The binder covers a surface of the ferric uptake regulator, a Fur family transcriptional regulator from the Terrabacteria group, where helices lie beside strands and their connecting loops. Tyrosine, leucine and alanine side chains share this surface with both acidic and basic residues.

Target sequence: MSISQEKFKQMLKEKGLKVTNQRLLVLEVLACHRDRHMTVEDIYDLVKEDYPDIGLATIYRTVQLLLEMQLVDRISLDDGCVRYEIGEGTSAEKKHHHHHLICRTCGNVQPFKDDWLDRLESHIEEETGFYVLDHELKFYGKCRECLKKTEK

The starting design is a 72-residue minibinder: SPSRGRFTREELARELLRVMIRGAREDPELARELERVLRRRAAGRSSLEEDIEAMLEALERFFRRRRARRAQ

Predicted structure:
């Protein structure tokens, strides 16, 4: 049994969820592809390698449950495409929000974290008294690789 | 922290509909299935859960067709 399987079992138990192989596999798929933001079709195709008879309804039900338990995060793109990634949901601290850098040329989505945004939230609270519960920030541009390709 | 990413049955249905609409641009069979779902709903002949089920079945067939085309 791998260390990542033990971690995922603990995460499910801490959220009060029954441990099933399907739930473990979806979490593992997302964790093994942490640098990709996956569509449900991507998850479905990978899970079918181990469970050929699995239905799409089961994948959506699983993802929805994990999303509600904050074990998985959902990323909506401006073209209507939805992607999923492994969440950080076992932390007792304020949740860290991943911001996304979206390449207009190749569609690559990269995570971004920055202390300045945390300071901005603190400033808003201090200046206005508004308690910030959440924010979402997306940047659109070109990744380093696509910039290299525009040399002529 | 307060929950974000909660996902109601209505929100699932909207997501499935968006995926179907995007796929229907490229897949005439999915377009026909999408139209059938919309017509049943407009006629009041289906529940939210029946719509979700129909959309999931249609998308499963669509994903299988796309995978088969990519393998060629």
């Amino acid at each position: 049994m791998s260390i990542s399987q033990e971690k995922f079992k603990q995460m499910l138990k801490e959220k009060g969820l029954k441990v099933t192989n399907q739930r473990l596999l979806v979490l593992e798929v997302l964790a093994c592809h942490r640098d990709r933001h996956m569509t449900v079709e991507d998850i479905y195709d990978l899970v079918k390698e181990d469970y050929p008879d699995i239905g799409l309804a089961t994948i959506y039900r699983t993802v929805q449950l994990l999303l509600e338990m904050q074990l998985v995060d959902r990323i909506s793109l401006d073209d209507g495409c939805v992607r999923y990634e492994i969440g950080e949901g076992t932390s007792a601290e304020k949740k860290h929000h991943h911001h996304h850098l979206i390449c207009r040329t190749c569609g690559n989505v990269q995570p971004f974290k920055d202390d300045w945004l945390d300071r901005l939230e603190s400033h808003i609270e201090e200046e206005t008294g508004f308690y910030v519960l959440d924010h979402e920030l997306k940047f659109y541009g070109k990744c380093r690789e696509c910039l290299k390709k525009t040399e002529k | 922290s307060p929950s974000r990413g909660r996902f109601t049955r209505e929100e699932l249905a909207r997501e499935l509909l968006r995926v179907m609409i995007r796929g229907a641009r490229e897949d005439p069979e999915l377009a026909r299935e999408l139209e059938r779902v919309l017509r049943r709903r407009a006629a009041g002949r289906s529940s939210l859960e029946e719509d979700i089920e129909a959309m999931l079945e249609a998308l499963e067939r669509f994903f299988r067709r796309r995978r088969a085309r990519r393998a060629q």

The binder meets the target through an N-terminal loop and helices 1 and 3. Each variant is built on the best design so far, called the reference, and compared with it. All structures and changes in binding are computed predictions, not measurements.

## Variant 1: F63R

In this model, F63R appears to leave the binder far worse at binding the target. Phe63, on binder helix 3, rests against the target's Glu41, Tyr44 and Leu56. With arginine there, the binder has no reliable predicted placement. Although arginine could in principle pair with Glu41, its flexible, charged side chain is probably a poor substitute for a ring against tyrosine and leucine.

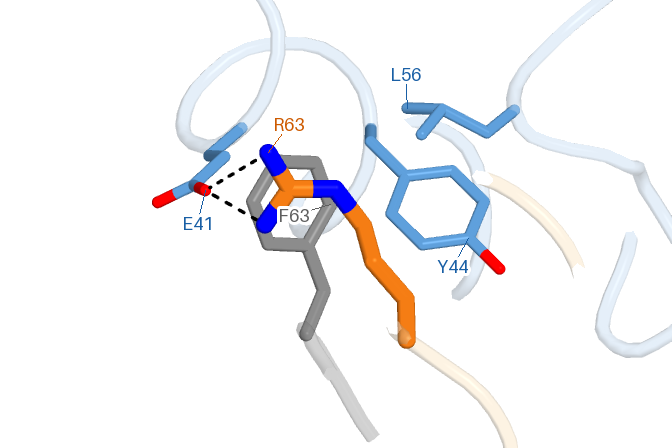
F63R beside target Glu41, Tyr44 and Leu56, with the old side chain in gray, the new one in orange and target residues in blue. Each close-up shows one of several predicted models, with close polar atoms joined by dashes; some don't hold up in repeat predictions, and the text doesn't count them.

## Variant 2: T8S

The T8S variant is predicted to perform better against the target than the reference. Thr8, in the binder's loop, only grazes target Gln64, and the smaller serine makes no lasting contact, so the contacts do not explain the gain. T8S is carried forward.

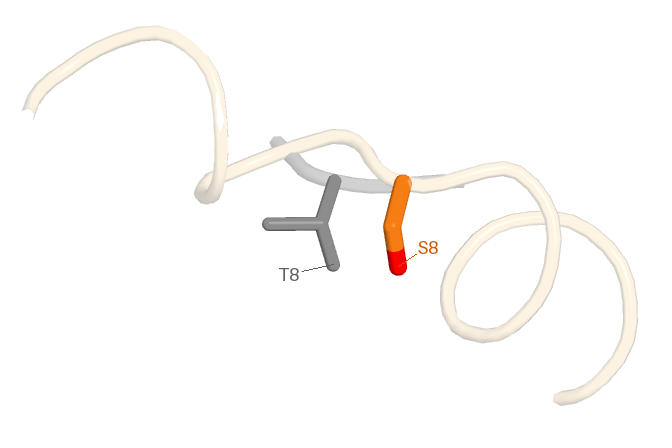
T8S, with no target residue near enough to be drawn.

## Variant 3: F63I

The prediction classes F63I as strongly affinity-reducing. The binder gives up its ring against target Glu41, Tyr44 and Leu56, and no dependable complex emerges. Isoleucine is hydrophobic but smaller and branched near the backbone, which suggests that this site depends on shape as well as nonpolar character.

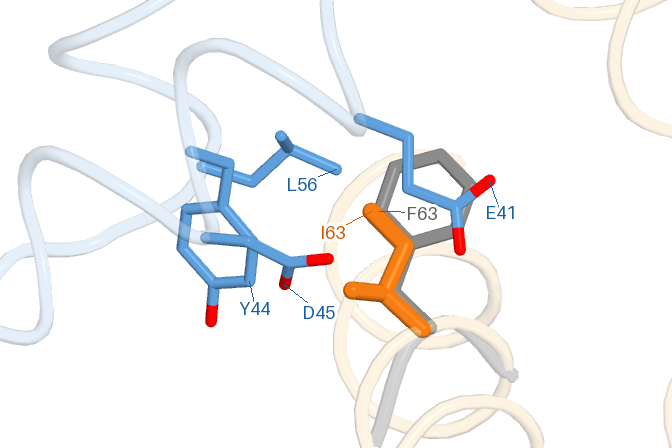
F63I laid onto the earlier design's pose, with target Glu41, Tyr44, Asp45 and Leu56.

## Variant 4: E60R

Against the reference, E60R loses heavily on predicted affinity. Glu60, on binder helix 3, lies against target Gly55 and Leu56 and hydrogen-bonds to Tyr44 and the Leu56 backbone. The arginine variant cannot be placed with confidence. A carboxylate accepts hydrogen bonds whereas arginine donates them, so the swap plausibly brings the wrong polarity along with extra bulk.

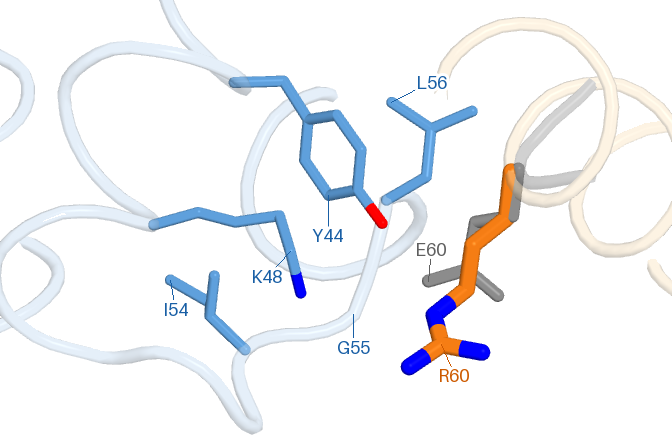
E60R laid onto the earlier design's pose, with target Tyr44, Lys48, Gly55 and Leu56.

## Variant 5: F7K

As modelled, F7K leaves the binder no better or worse at binding. Phe7, in the binder's loop, leans on target Gln64 and Leu67, whereas lysine finds no steady partner. The binder shifts, so that its Ser8 hydrogen-bonds to target Gln64 and its Arg22 meets target Asp79. These contacts may offset the loss of the ring. The reference keeps Phe7.

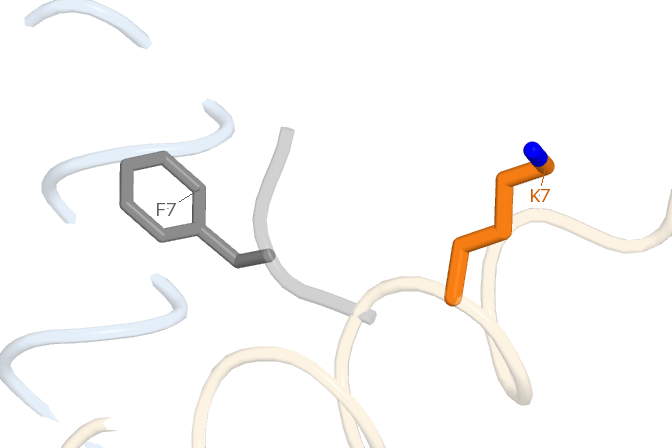
F7K with the old binder laid onto the new pose and no target residue close enough to draw.

## Variant 6: F63M

The F63M variant performs far worse than the reference in the prediction. In place of the ring's contacts with target Glu41, Tyr44 and Leu56, there is no well-defined binding arrangement. Methionine is nonpolar and can bend to fit many sites, but it apparently cannot replace the broad, rigid face of phenylalanine.

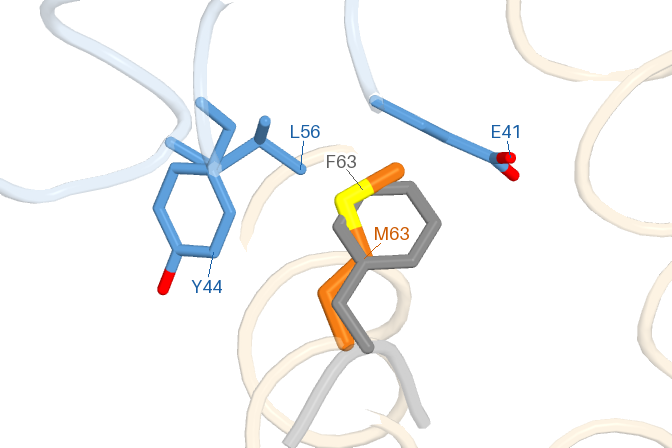
F63M beside target Glu41, Tyr44 and Leu56.

## Variant 7: F63R with Ser8 present

F63R, now made on the reference carrying T8S, is classed as sharply reducing computed affinity. The binder again loses its ring against target Glu41, Tyr44 and Leu56, and its position again becomes uncertain. Serine in the loop does not rescue this swap on helix 3.

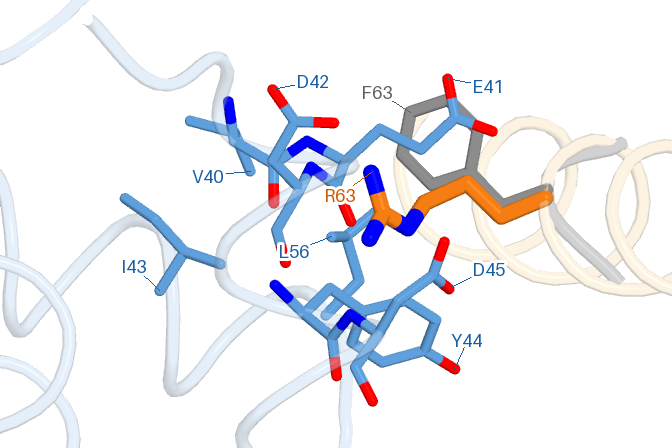
F63R laid onto the earlier design's pose, with target residues including Glu41, Tyr44, Asp45 and Leu56.

## Variant 8: L56V

L56V ties with the reference on predicted affinity. The binder's Leu56, on helix 3, nestles against the target's Leu56, Ala57 and Tyr60. The shorter valine keeps the first two contacts but no longer reaches Tyr60, while binder Arg9 gains a hydrogen bond to target Gln64. The site seems to tolerate a smaller nonpolar group, but the swap is not kept.

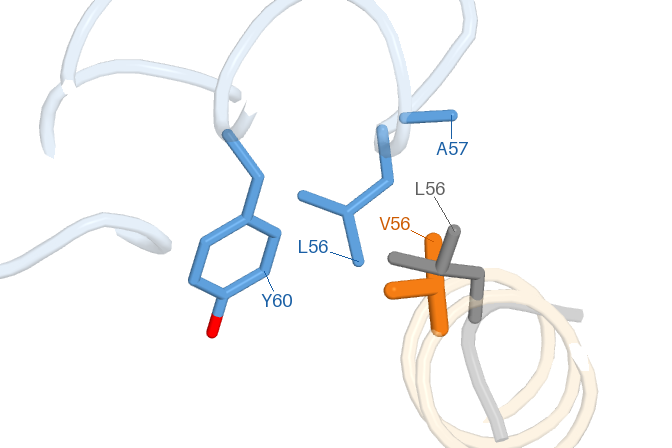
L56V beside target Leu56, Ala57 and Tyr60.

## Variant 9: R66E

In this model, R66E appears to make the binder much worse at binding. Arg66, on binder helix 3, forms a salt bridge with target Glu41, and the glutamate variant has no trustworthy pose. The likely cause is that reversing the charge turns an attraction into a repulsion.

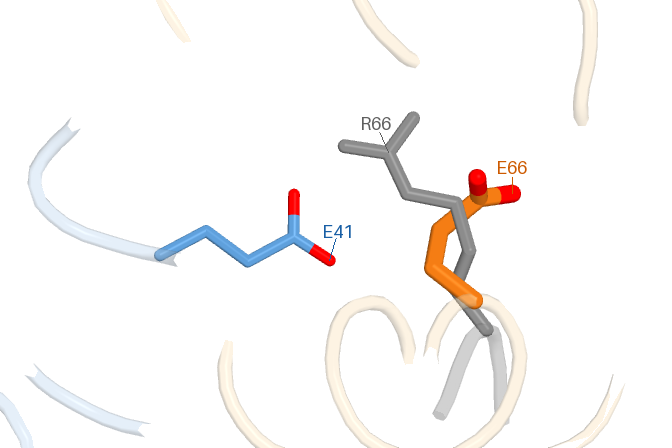
R66E beside target Glu41.

## Variant 10: E15I

The E15I variant is predicted to perform on par with the reference. Glu15, on binder helix 1, makes a salt bridge with Arg74 and a hydrogen bond to Tyr84 on the target's strands. Isoleucine can make neither, and the binder adopts a different pose in which Ile15 touches target Leu71 and Thr90. The tie therefore compares two arrangements and does not show that isoleucine suits the original site. Glu15 stays.

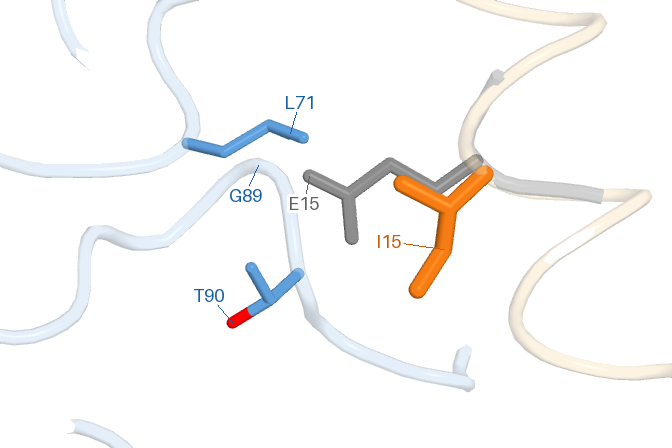
E15I with the old binder laid onto the new pose, near target Leu71, Gly89 and Thr90.

## Variant 11: E15L

The prediction classes E15L as affinity-reducing. The binder again loses its polar links to target Arg74 and Tyr84 and docks differently, with Leu15 against target Leu71 and Thr90. Isoleucine has the same partners, so these contacts do not reveal why leucine fares worse.

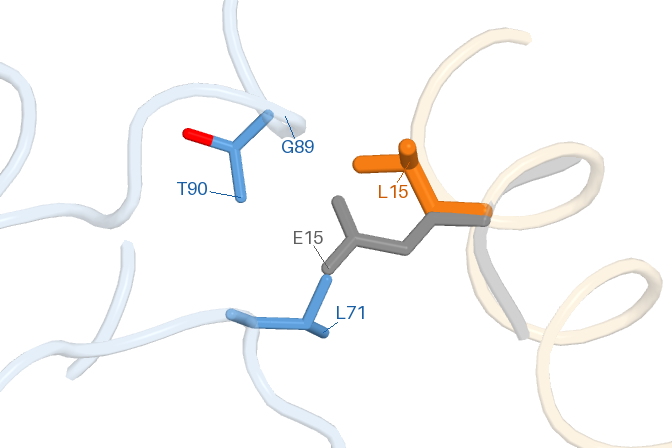
E15L with the old binder laid onto the new pose, near target Leu71, Gly89 and Thr90.

## Variant 12: R9D

Against the reference, R9D wins on predicted affinity. Arg9, on binder helix 1, has no stable contact with the target, whereas aspartate forms a salt bridge with target Arg61. The gain probably comes from replacing a positive charge near a basic target residue with a complementary one. The reference becomes T8S+R9D.

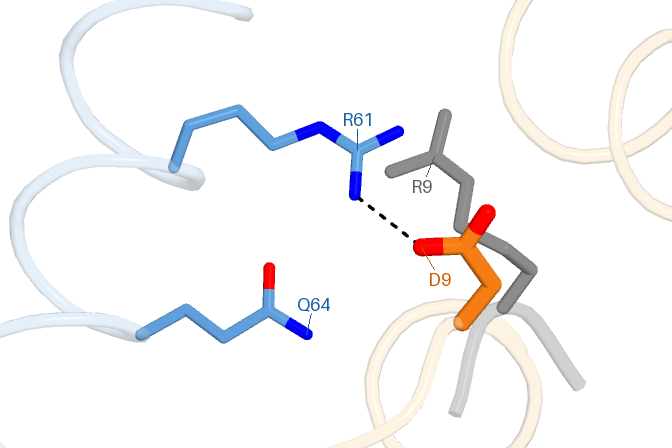
R9D beside target Arg61 and Gln64.

## Variant 13: L56E

As modelled, L56E leaves the binder far worse at binding. The binder's leucine covers target Leu56, Ala57 and Tyr60. Glutamate instead lies against target Gly55 and Leu56 and hydrogen-bonds to the backbone of Leu56 and Ala57. The pose shifts, and binder Glu15 comes against target Tyr60 while losing its hydrogen bond to Tyr84. The new backbone bonds presumably cannot repay the cost of putting a charge on a nonpolar patch and disturbing helix 1.

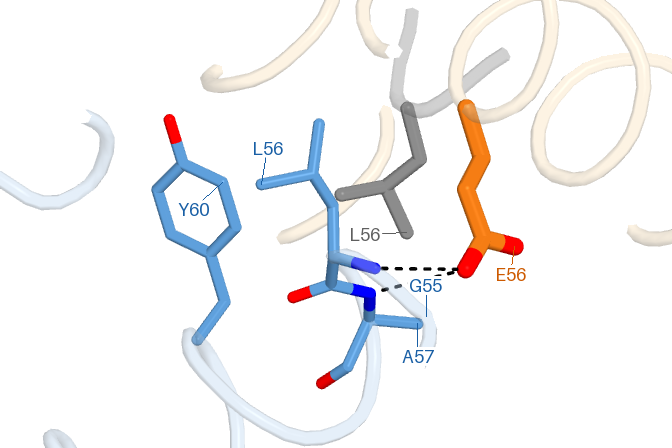
L56E beside target Gly55, Leu56, Ala57 and Tyr60.

## Variant 14: R64E

The R64E variant is expected to bind better than the reference. Arg64, on binder helix 3, sits near the like charge of target Lys48. Glutamate forms a salt bridge with that lysine, and it both touches and hydrogen-bonds to target Tyr44.

Elsewhere, binder Glu49 pairs with target Arg61, while target Asp45 gains packing from binder Arg67 and a salt bridge from binder Arg70. Binder Glu60 loses its hydrogen bond to target Tyr44. Turning repulsion into attraction is the simplest explanation, though these other adjustments may contribute. The reference becomes T8S+R9D+R64E.

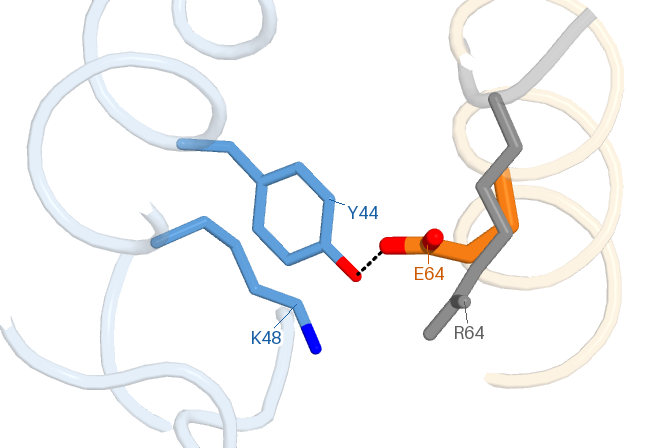
R64E beside target Tyr44 and Lys48.

## Variant 15: L56I

L56I is computed to be affinity-neutral. Like the binder's leucine, isoleucine reaches target Leu56, Ala57 and Tyr60. Binder Glu60 regains its hydrogen bond to target Tyr44, and binder Glu49 loses its salt bridge with target Arg61. Together with valine and glutamate, this suggests that nonpolar character matters more here than exact shape. The reference keeps leucine.

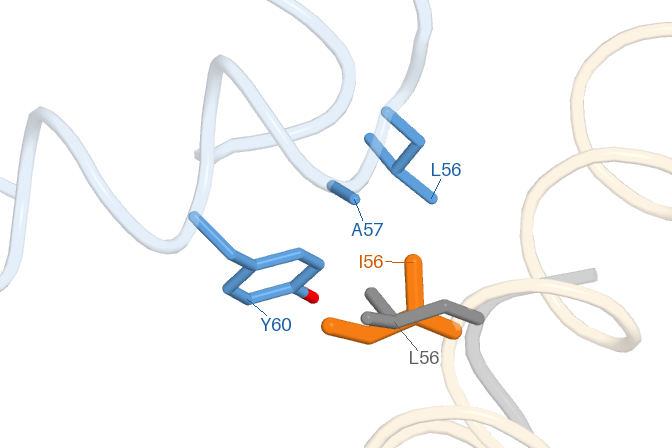
L56I beside target Leu56, Ala57 and Tyr60.

## Variant 16: E15L with Asp9 and Glu64 present

On the current reference, E15L loses by a wide margin on predicted affinity. Leucine preserves binder Glu15's contact with target Val82 but gives up the salt bridge with Arg74 and the hydrogen bond to Tyr84. Binder Arg22 also leaves target Cys81, and binder Glu60 loses its bond to the target's Leu56 backbone, although binder Glu64 gains packing against target Lys48. In this pose, nonpolar contact seems unable to stand in for the carboxylate.

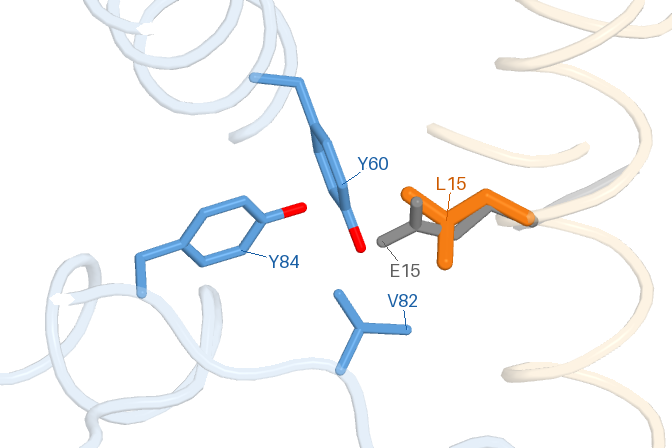
E15L with the old binder laid onto the new pose, near target Tyr60, Val82 and Tyr84.

## Variant 17: R6M

In this model, R6M appears to leave binding about the same. Neither arginine nor methionine at this binder loop position holds a steady contact with the target, which fits the result. Binder Arg67 gains a hydrogen bond to the backbone of target Asp45 without evident benefit, and the swap is not carried forward.

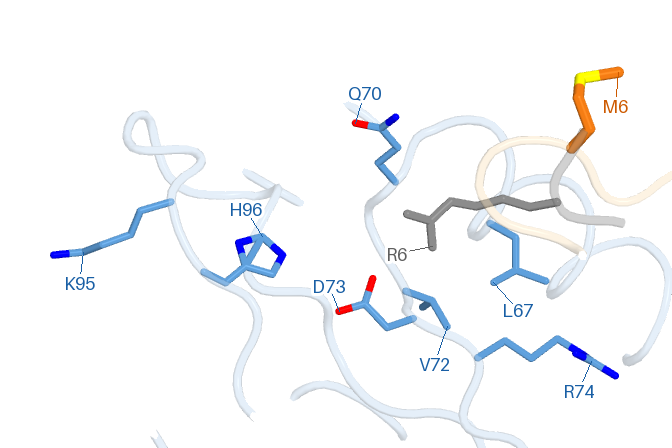
R6M with target residues including Leu67, Gln70, Asp73 and Arg74.

## Variant 18: E15M

The E15M variant is predicted to perform far worse than the reference. Binder Glu15 engages target Arg74, Val82 and Tyr84, whereas methionine settles against target Leu27, Leu71 and Thr90 in a shifted pose. Binder Arg22 and Glu60 lose their hydrogen bonds to the backbone of target Asp79 and Leu56, respectively. Binder Arg18 escapes the like charge of target Arg74, but that relief apparently falls well short of replacing the lost polar contacts.

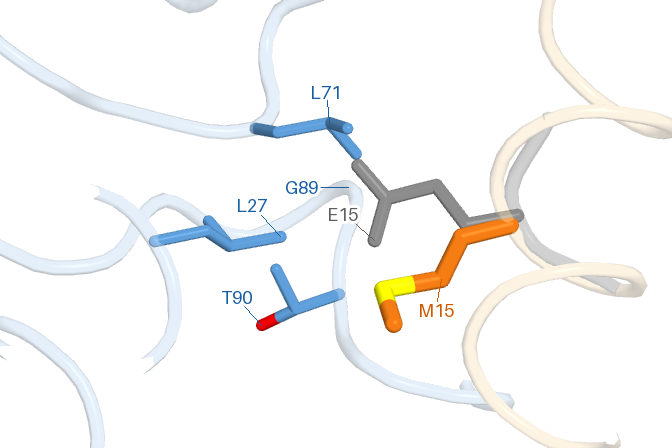
E15M with the old binder laid onto the new pose, near target Leu27, Leu71, Gly89 and Thr90.

## What the target wants from a binder

The best design is T8S+R9D+R64E, which has a confidently modelled interface and is predicted to bind far better than the starting design.

Final sequence: SPSRGRFSDEELARELLRVMIRGAREDPELARELERVLRRRAAGRSSLEEDIEAMLEALERFFERRRARRAQ

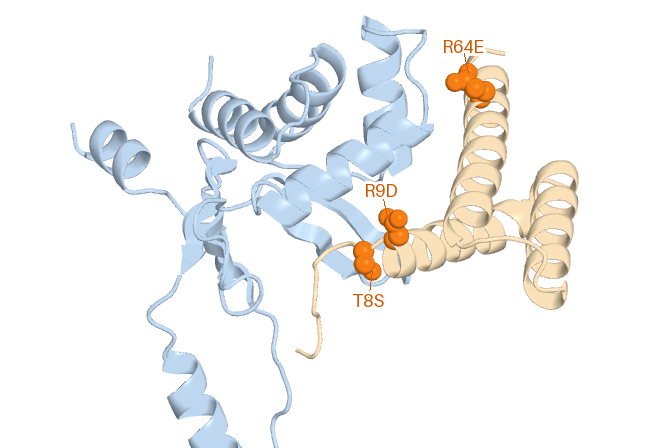
The whole final complex, with the target in pale blue, the binder in pale orange and the side chains that differ from the start as orange spheres.

The predictions favor a nonpolar center on binder helix 3. Position 63 is best left as phenylalanine against target Glu41, Tyr44 and Leu56, since arginine, isoleucine and methionine all fare far worse. Binder position 56 accepts leucine, isoleucine or valine, but not glutamate. Binder Leu12 and Leu16 add packing against target Tyr60, though no variant tests them.

Around this center, the predictions favor charges matched to their local partners. The binder's Asp9 faces target Arg61, its Glu64 faces Lys48, and its Arg66 faces Glu41, with the untested Arg67 and Arg70 also meeting the target's acidic patch at Glu41 and Asp45. Binder Glu60 suits the backbone of target Leu56, and binder Glu15 suits target Arg74 and Tyr84. In the binder's loop, serine is preferred to threonine at position 8 for no clear structural reason, while positions 6 and 7 tolerate the swaps tried.

The changes to avoid, according to the predictions, are removing the ring at binder position 63, placing an acid at 56 and reversing the charge at 60 or 66. Nonpolar swaps at 15 are also a poor prospect, since they at best tie, and then only in a different pose.